# Interface changes in an antibody Fv designed against a DsbD N-terminal domain protein

The target is a bacterial protein containing the N-terminal domain of the thiol:disulfide interchange protein DsbD. Its site spans strands and loops, combining hydrophobic and aromatic residues with several glutamates. All structures and outcomes here come from computation rather than experiment.

Target sequence: MFLMEPFKFYLVVISFYAFAFSASAEEVFTSAVPLEADKAFVIDHMVTGPNEVVVRWQISENYYLYKKKFIFSSKDFYIEDVNFPAGAVKFDEFFGLSEIYYNVMETTLQISPKISGITMGILEVAYQGCWEGGVCYPLARKSLQIRDL

Starting Fv: VH: DVQLQESGPSLVKPSQTLSLTCSVTGDSVTSGFWSWIRKFPGNRLEYMGYVDKSGKAYYNPSLKSRISITRDTSKNQYYLDLNSVTTEDTATYYCANAALRYWGQGTLVTVSA VL: DIVLTQSPATLSVTPGNSVSLSCRASQSVVFGPHWYQQKSHESPRLLIKYVTTLASGIPSRFSGSGSGTDFTLSINSVETEDFGMYFCQQWSPSSVTFGGGTKLEIK

A model of the two together, with the target as the first chain:
């Protein structure tokens, strides 16, 4: 059985592993201004099944998006359903009492081509958010390319 | 109602550290974003930086290596430290929330030999 | 950085008359400008946010307008309590900047 001799080298590997967890503190100087909209709110999308698209926002720390400001439209697709997750309740001076998202927001859309057999087109999305320090962005608009529905 | 009040020395010598305190009442220092602003002679205003709800600070790049904004949640206060001051740091210093809606009354700090 | 240039530096007006204060940006402004009033021995007070939105508790004689790079604070029928300094302010991805101010004084 090869069990006794080669397995002793495993302890050396563990030593390297422990070495990798030593991290030094790193000072980060970030400007005291809001991020550019596309850095504060990073949007992506993916076709996840027949007639199904997931749209995802990565939301920077100290930023949030309003649930009620998400608007989907398309000249190429019928939008049959949009599934929003539950958000958090927040009062702010811009829209008052609102439902909002932090960190990550994913919504699942059920869509179908307006023209049978067409597998590509454009999904338009609008969204709006704020920096939690009290600065709110104008409504953002993006065109999402759907290539292989 | 949120109120902010600055305190600290009115005179600081060149090369020393300018240290100011802002006392927050009517809100918790942990539930808001809190900033420092200064107004130079001649009415030029400069946003110096802020501290967020978690205590992480964000600074104007022009002050990068000299500025520190910290807080003490038990005293409901936050602080400005500005290192290595010169006469060009003579200004009225304000504490405010980060969005600049609520301001303290301001405190004049003179940097002079 | 976006430079905000306010004009005139000083504006003399008789109470009851209307005035307009100019704020010009070196490039298009995304967040604001906002307008502040600072009277003698007082802290700044927010008047207008996001070009046109009147802040809570501010009299309706104050209004804001403009777009692109040219912005205006208007005071309809100036009252004696309105004399003081006025600043415009903006947020950009690279900086927070203020205008140099306009002093509104009695004529």
């Amino acid at each position: 059985m090869f069990l006794m001799e080669p397995f002793k080298f495993y302890l050396v590997v563990i030593s390297f592993y422990a070495f990798a967890f030593s991290a030094s503190a790193e000072e980060v100087f970030t400007s005291a201004v809001p991020l550019e909209a596309d850095k504060a709110f990073v949007i992506d999308h993916m076709v996840t099944g027949p007639n199904e698209v997931v749209v995802r926002w990565q939301i920077s720390e100290n930023y949030y998006l309003y649930k009620k400001k998400f608007i989907f439209s398309s000249k190429d697709f019928y939008i049959e359903d949009v599934n929003f997750p539950a958000g958090a309740v927040k009062f702010d001076e811009f829209f008052g009492l609102s439902e909002i998202y932090y960190n990550v927001m994913e919504t699942t859309l059920q869509i179908s081509p307006k023209i049978s057999g067409i597998t590509m087109g454009i999904l338009e999305v609008a969204y709006q958010g704020c920096w939690e320090g009290g600065v709110c962005y104008p409504l953002a608009r993006k065109s999402l390319q759907i290539r292989d529905l | 109602d949120v109120q902010l009040q600055e305190s600290g020395p009115s005179l600081v010598k060149p090369s020393q550290t300018l240290s100011l305190t802002c006392s927050v009442t009517g809100d918790s220092v942990t539930s808001g974003f809190w900033s420092w602003i200064r107004k130079f002679p001649g009415n030029r205003l400069e946003y110096m930086g802020y501290v967020d709800k978690s205590g992480k600070a964000y600074y104007n790049p022009s002050l990068k290596s000299r500025i520190s904004i910290t807080r003490d949640t038990s005293k409901n206060q936050y602080y400005l430290d500005l290192n290595s001051v010169t006469t060009e740091d003579t200004a009225t210093y304000y504490c405010a929330n980060a969005a600049l809606r609520y301001w303290g009354q301001g405190t004049l700090v003179t940097v002079s030999a | 950085d976006i430079v905000l240039t306010q004009s005139p530096a000083t504006l003399s007006v008789t109470p009851g008359n209307s005035v307009s204060l100019s704020c010009r940006a070196s490039q298009s402004v995304v967040f604001g400008p906002h307008w502040y009033q600072q009277k003698s021995h007082e802290s700044p007070r927010l008047l207008i946010k996001y070009v046109t939105t009147l802040a809570s508790g501010i009299p309706s004689r104050f209004s804001g307008s403009g777009s692109g790079t040219d912005f205006t604070l208007s005071i309809n029928s100036v009252e004696t309590e309105d004399f003081g300094m006025y600043f415009c302010q903006q947020w950009s991805p690279s900086s927070v900047t203020f205008g140099g101010g306009t002093k509104l004084e009695i004529k």

Numbering is sequential along each chain. Binder residues are marked VH or VL, and unmarked residues belong to the target. Initially, VH Phe33, VH Tyr50, VH Ala98 and VL Trp91 gather around Trp131, while VH Lys53 and VH Arg101 pair with glutamates. Each mutant derives from the running best and is compared with it.

## 1. VH Ala98, VL Phe31 and VL Pro93

This mutant changes VH alanine 98 to isoleucine, VL phenylalanine 31 to tyrosine and VL proline 93 to arginine. The original residues contact Trp131, the Val135–Tyr137 stretch and Glu36, respectively. Computed binding goes down, and the changes are dropped. No reliable complex is predicted, so the cause is unresolved.

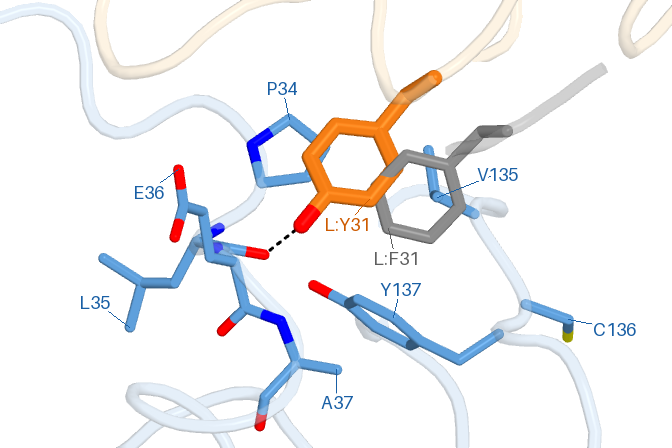
VL phenylalanine 31 (gray) to tyrosine (orange), with target residues in blue, including Val135, Cys136 and Tyr137. The close-ups each come from a single predicted structure, whose polar contacts are dashed; the text follows the consensus of the predictions, so the two can differ.

## 2. VH Tyr58, VL Lys49 and VL Val96

The changes are VH tyrosine 58 to histidine, VL lysine 49 to asparagine and VL valine 96 to leucine. The tyrosine meets Thr30 and Ala32 and hydrogen-bonds to Asn62, the lysine grazes Glu93, and the valine rests on Val33. The mutant ranks worse and is discarded. Its placement is too uncertain to implicate any one change.

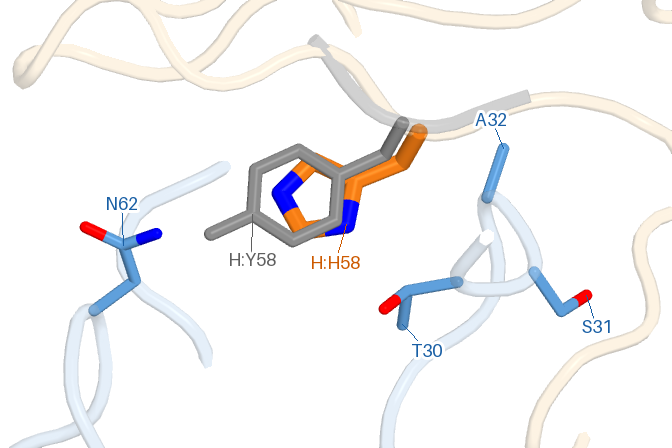
VH tyrosine 58 to histidine, overlaid on the earlier pose near Thr30, Ala32 and Asn62.

## 3. VL Ser92

A single change, VL serine 92 to isoleucine, replaces a residue that only brushes Val33 and Pro34. It is predicted to be neutral and is not kept. Isoleucine merely skims Val33, and VH Tyr58 loses its Ala32 contact. The added hydrophobic bulk apparently finds little to bury against.

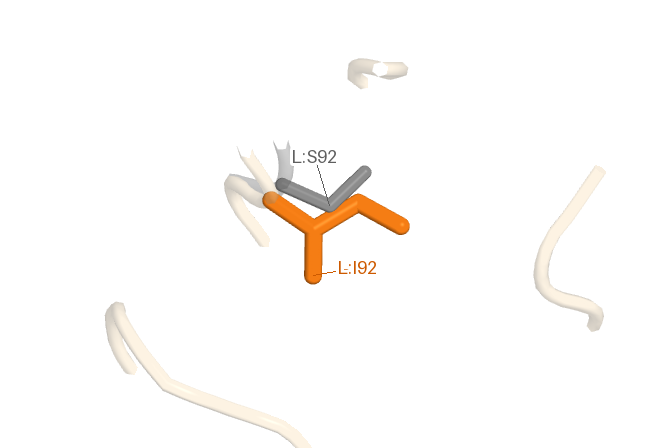
VL serine 92 to isoleucine, with no target residue near enough to draw.

## 4. VH Tyr50, VH Tyr59 and VL Tyr50

This mutant combines VH tyrosine 50 to asparagine, VH tyrosine 59 to leucine and VL tyrosine 50 to leucine. The first tyrosine contacts Ala32 and Trp131. The second lies against Phe29 and forms backbone hydrogen bonds with Thr30 and Ala32. The third touches Phe94 and Cys136, hydrogen-bonding to the latter's backbone. The set is predicted to be deleterious and is rejected. Lost aromatic packing is a plausible cause, though no dependable structure shows it.

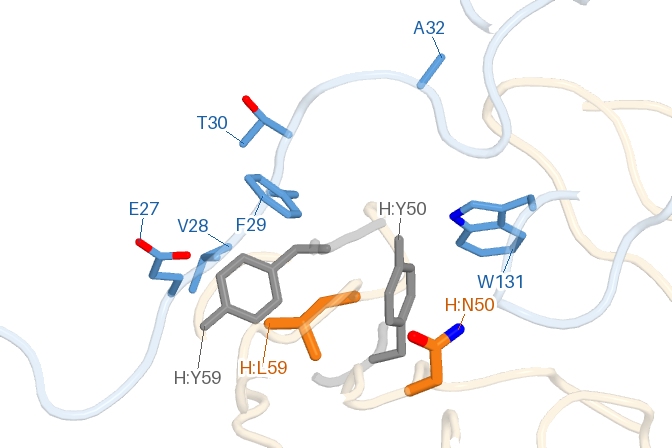
VH tyrosine 59 to leucine and VH tyrosine 50 to asparagine, near Phe29, Ala32 and Trp131.

## 5. VH Tyr50, VH Ala99 and VL Ser92

Here VH tyrosine 50 to phenylalanine accompanies VH alanine 99 to glutamine and VL serine 92 to phenylalanine. The tyrosine meets Ala32 and Trp131, the alanine touches Gly134 and shares a backbone hydrogen bond with Gly133, and the serine grazes Val33 and Pro34. Together the changes are predicted to diminish binding, and none is retained. The modelled complex is too uncertain to explain why.

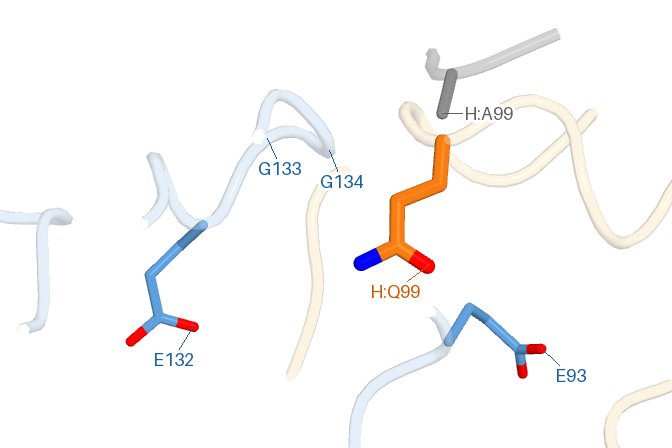
VH alanine 99 to glutamine, beside Glu93, Gly133 and Gly134.

## 6. VH Phe33, VH Tyr102 and VL Phe31

The changes are VH phenylalanine 33 to tryptophan, VH tyrosine 102 to aspartate and VL phenylalanine 31 to glycine. VH Phe33 contacts Asn62 and Trp131–Gly133, the tyrosine brushes Glu93, and VL Phe31 covers Val135–Tyr137. The mutant ranks worse and is set aside. Its contacts cannot be assigned, but crowding by tryptophan, repulsion from Glu93 or loss of the VL ring could each contribute.

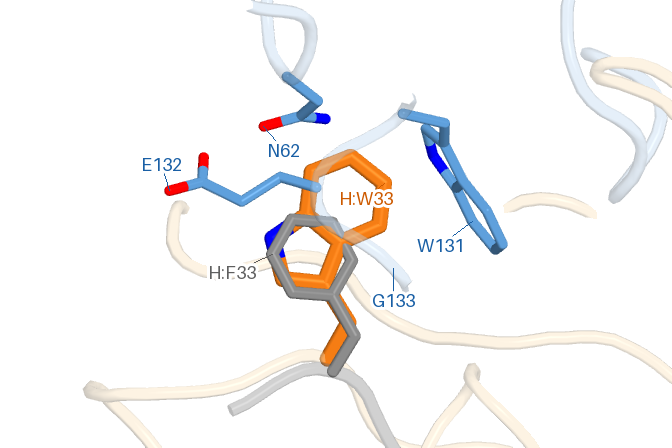
VH phenylalanine 33 to tryptophan, overlaid on the earlier pose near Asn62 and Trp131–Gly133.

## 7. VH Tyr50

The sole change is VH tyrosine 50 to histidine, at a CDR-H2 position touching Ala32 and Trp131. It is predicted to be harmful, so tyrosine stays. No trustworthy pose emerges, but the smaller, more polar ring probably suits this nonpolar patch poorly.

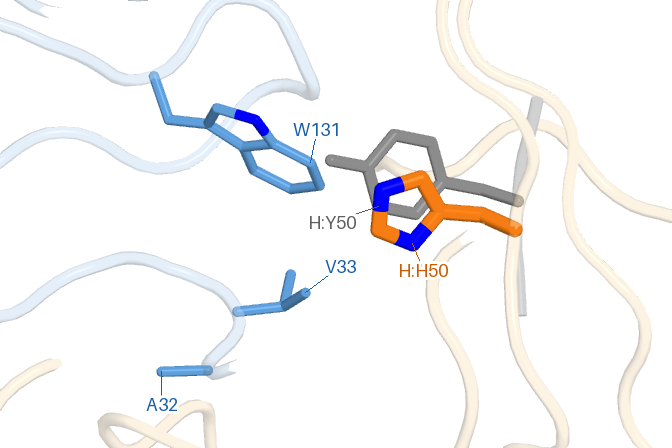
VH tyrosine 50 to histidine, near Ala32, Val33 and Trp131.

## 8. VH Phe33

This mutant changes VH phenylalanine 33 to serine in CDR-H1, where the ring lies against Asn62 and Trp131–Gly133. Computed binding goes down, and phenylalanine is retained. Although the new geometry is uncertain, a small polar side chain presumably cannot cover the same surface.

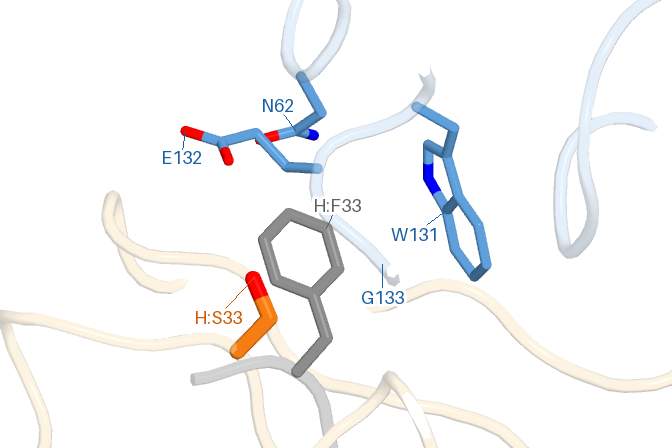
VH phenylalanine 33 to serine, near Asn62, Trp131, Glu132 and Gly133.

## 9. VH Lys53

The change is VH lysine 53 to glutamate in CDR-H2. The lysine forms a salt bridge with Glu132 but also sits near the like-charged Lys90. Reversing its charge is predicted to diminish binding and is not adopted. The mutant cannot be placed reliably, but trading attraction to Glu132 for repulsion likely outweighs any benefit near Lys90.

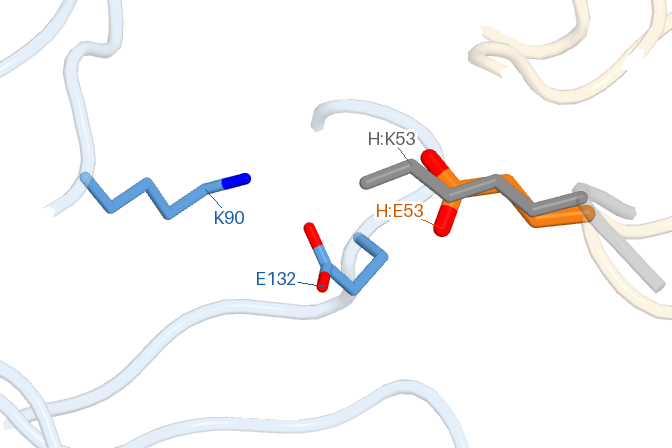
VH lysine 53 to glutamate, with Lys90 and Glu132.

## 10. VH Phe33, VH Tyr50 and VH Tyr58

This mutant combines VH phenylalanine 33 to leucine, VH tyrosine 50 to tryptophan and VH tyrosine 58 to lysine. The first two original rings touch Trp131, and the third contacts Thr30, Ala32 and Asn62. The combination ranks worse, leaving the starting design as the running best. Disturbed aromatic packing may be responsible, but no reliable contacts are available.

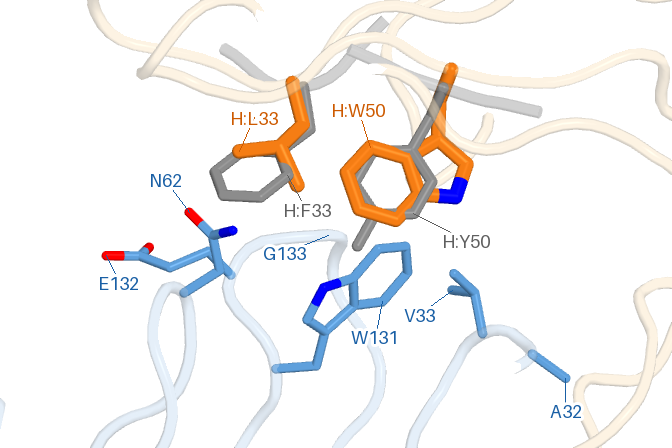
VH phenylalanine 33 to leucine and VH tyrosine 50 to tryptophan, near Ala32, Asn62 and Trp131.

## 11. VL Trp91

The sole change is VL tryptophan 91 to phenylalanine in CDR-L3, where the indole contacts Pro34, Trp131 and Val135. It is predicted to boost binding greatly, and the mutant becomes the running best.

Phenylalanine keeps the Val135 contact and exchanges Pro34 and Trp131 for Val33. Meanwhile, VH Tyr47 and VH Tyr50 both lose contact with Ala32. The smaller ring may fit better against the two valines and let the target segment around Val33 settle differently on the Fv.

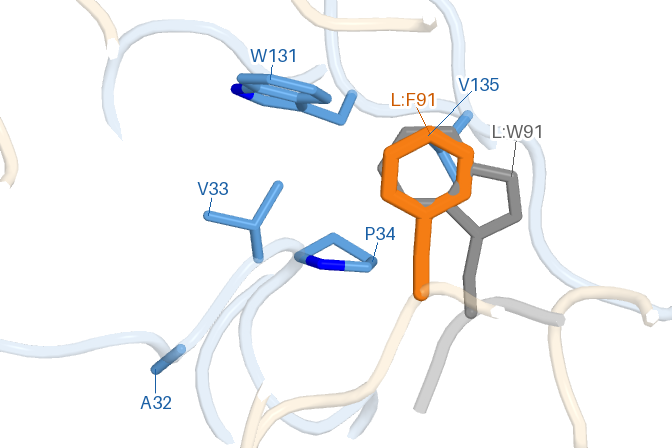
VL tryptophan 91 to phenylalanine, among Val33, Pro34, Trp131 and Val135.

## 12. VH Tyr58, VH Arg101 and VL Lys49

The changes are VH tyrosine 58 to phenylalanine, VH arginine 101 to serine and VL lysine 49 to isoleucine. The tyrosine now only grazes Val28, while the arginine forms a salt bridge with Glu93, which the lysine brushes. Computed binding goes down sharply, and the running best stands. The pose is uncertain. Removing two positive charges beside Glu93 is a likely cause, though no change is isolated.

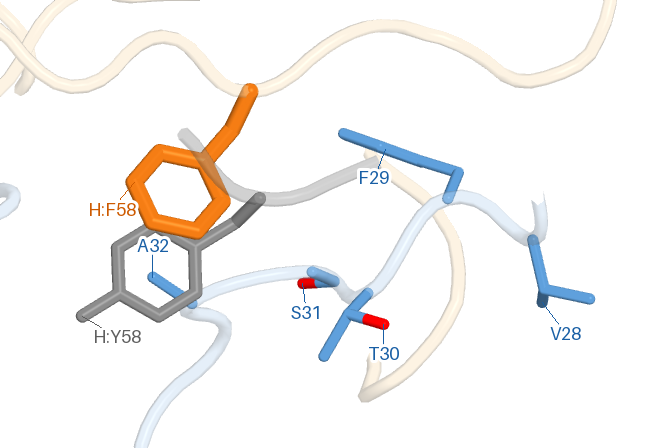
VH tyrosine 58 to phenylalanine, alongside Val28–Ala32.

## 13. VH Tyr50, VL Val30 and VL Ser95

This mutant changes VH tyrosine 50 to methionine, VL valine 30 to isoleucine and VL serine 95 to glycine. The tyrosine now rests on Val33 and Trp131, the valine touches Pro138, and the serine shares a backbone hydrogen bond with Ser31. The set is predicted to be beneficial and is carried forward.

Methionine and isoleucine keep their predecessors' partners, glycine only skims Ser31, and VH Tyr58 gains contact with Val33. Flexible, nonpolar methionine can apparently stand in for the ring. Fuller coverage of Pro138 or a more pliable CDR-L3 might help, but the contacts do not single out a cause.

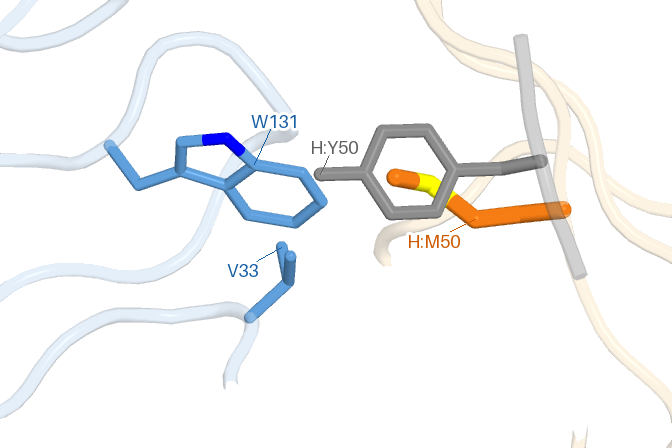
VH tyrosine 50 to methionine, with Val33 and Trp131.

## 14. VH Met50, VH Lys56 and VL Thr52

The changes are VH methionine 50 to tyrosine, VH lysine 56 to arginine and VL threonine 52 to serine. The methionine touches Val33 and Trp131, the lysine lies against Phe29, and the threonine has no consistent target contact. The mutant ranks better and becomes the running best.

Tyrosine keeps methionine's partners, and serine likewise makes no steady contact. Arginine leaves Phe29 and forms salt bridges with Glu26 and Glu61. Nearby, VH Asp52 gains a hydrogen bond to Asn62, VH Ala57 gains a backbone hydrogen bond with Val28, and VH Tyr58 shifts from Val33 to Val28. Hydrogen bonds from VH Ala99 to Gly133 and VH Tyr102 to Glu93 are lost. Arginine's broad charged group plausibly suits the paired glutamates, although its effect cannot be separated from the other changes.

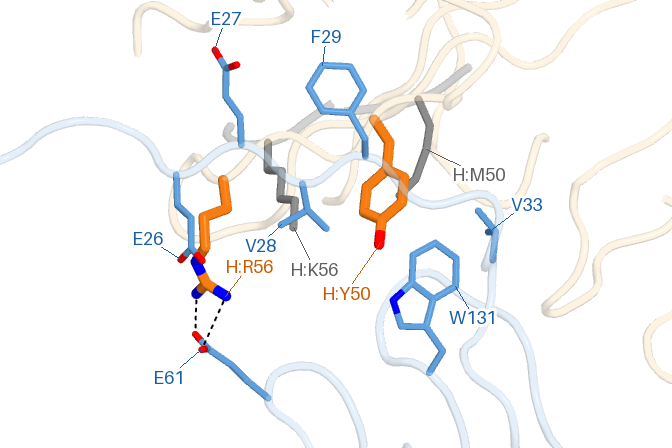
VH lysine 56 to arginine and VH methionine 50 to tyrosine, with Glu26, Val33, Glu61 and Trp131.

## 15. VH Tyr50, VH Arg56 and VH Tyr59

This mutant combines VH tyrosine 50 to glutamate, VH arginine 56 to tyrosine and VH tyrosine 59 to phenylalanine. VH Tyr50 contacts Val33 and Trp131, and the arginine bridges Glu26 and Glu61. VH Tyr59 touches Glu27 and Phe29, pairing its backbone with Val28 and Thr30. The set is predicted to be strongly deleterious and is dropped. No credible pose results, but placing a charge against a nonpolar patch and removing salt bridges could both be costly.

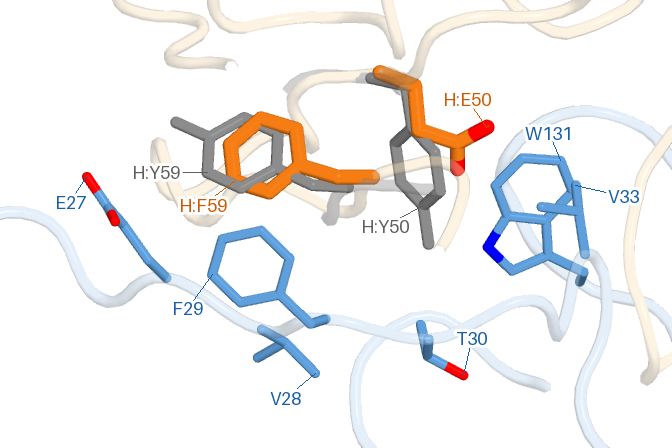
VH tyrosine 59 to phenylalanine and VH tyrosine 50 to glutamate, overlaid on the earlier pose near Phe29, Val33 and Trp131.

## Final design and target preferences

Mutant 14 is the overall best and ranks far better than the start, with a confidently predicted interface. Its new residues are VH Arg56, VL Ile30, VL Ser52, VL Phe91 and VL Gly95.

Final Fv: VH: DVQLQESGPSLVKPSQTLSLTCSVTGDSVTSGFWSWIRKFPGNRLEYMGYVDKSGRAYYNPSLKSRISITRDTSKNQYYLDLNSVTTEDTATYYCANAALRYWGQGTLVTVSA VL: DIVLTQSPATLSVTPGNSVSLSCRASQSVIFGPHWYQQKSHESPRLLIKYVSTLASGIPSRFSGSGSGTDFTLSINSVETEDFGMYFCQQFSPSGVTFGGGTKLEIK

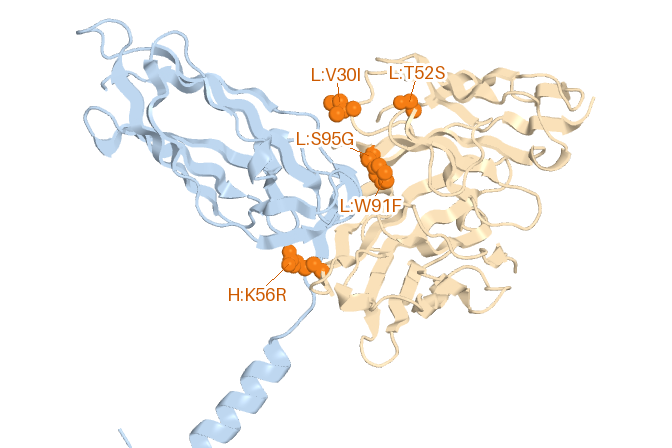
The final complex, with the target pale blue, the binder pale orange and side chains that differ from the start as orange spheres.

The predictions favor a largely aromatic center, with VH Phe33 and VH Tyr50 against Trp131 and VL Phe31 along Val135–Tyr137. Methionine also appears tolerated at VH position 50. At VL position 91 they prefer phenylalanine to tryptophan against Val33 and Val135, the only predicted gain traced to a single change.

Around this center, they favor positive side chains facing glutamates: VH Lys53 at Glu132 and, on evidence from combined changes, VH Arg56 at Glu26 and Glu61, with VH Arg101 and VL Lys49 at Glu93. The final model also holds Glu26–Val33 through backbone hydrogen bonds from CDR-H2 and CDR-L3.

The predictions most directly disfavor serine at VH position 33, histidine at VH position 50 and charge reversal at VH position 53. The combined changes also argue against removing several aromatic contacts at once or stripping positive charge from the rim.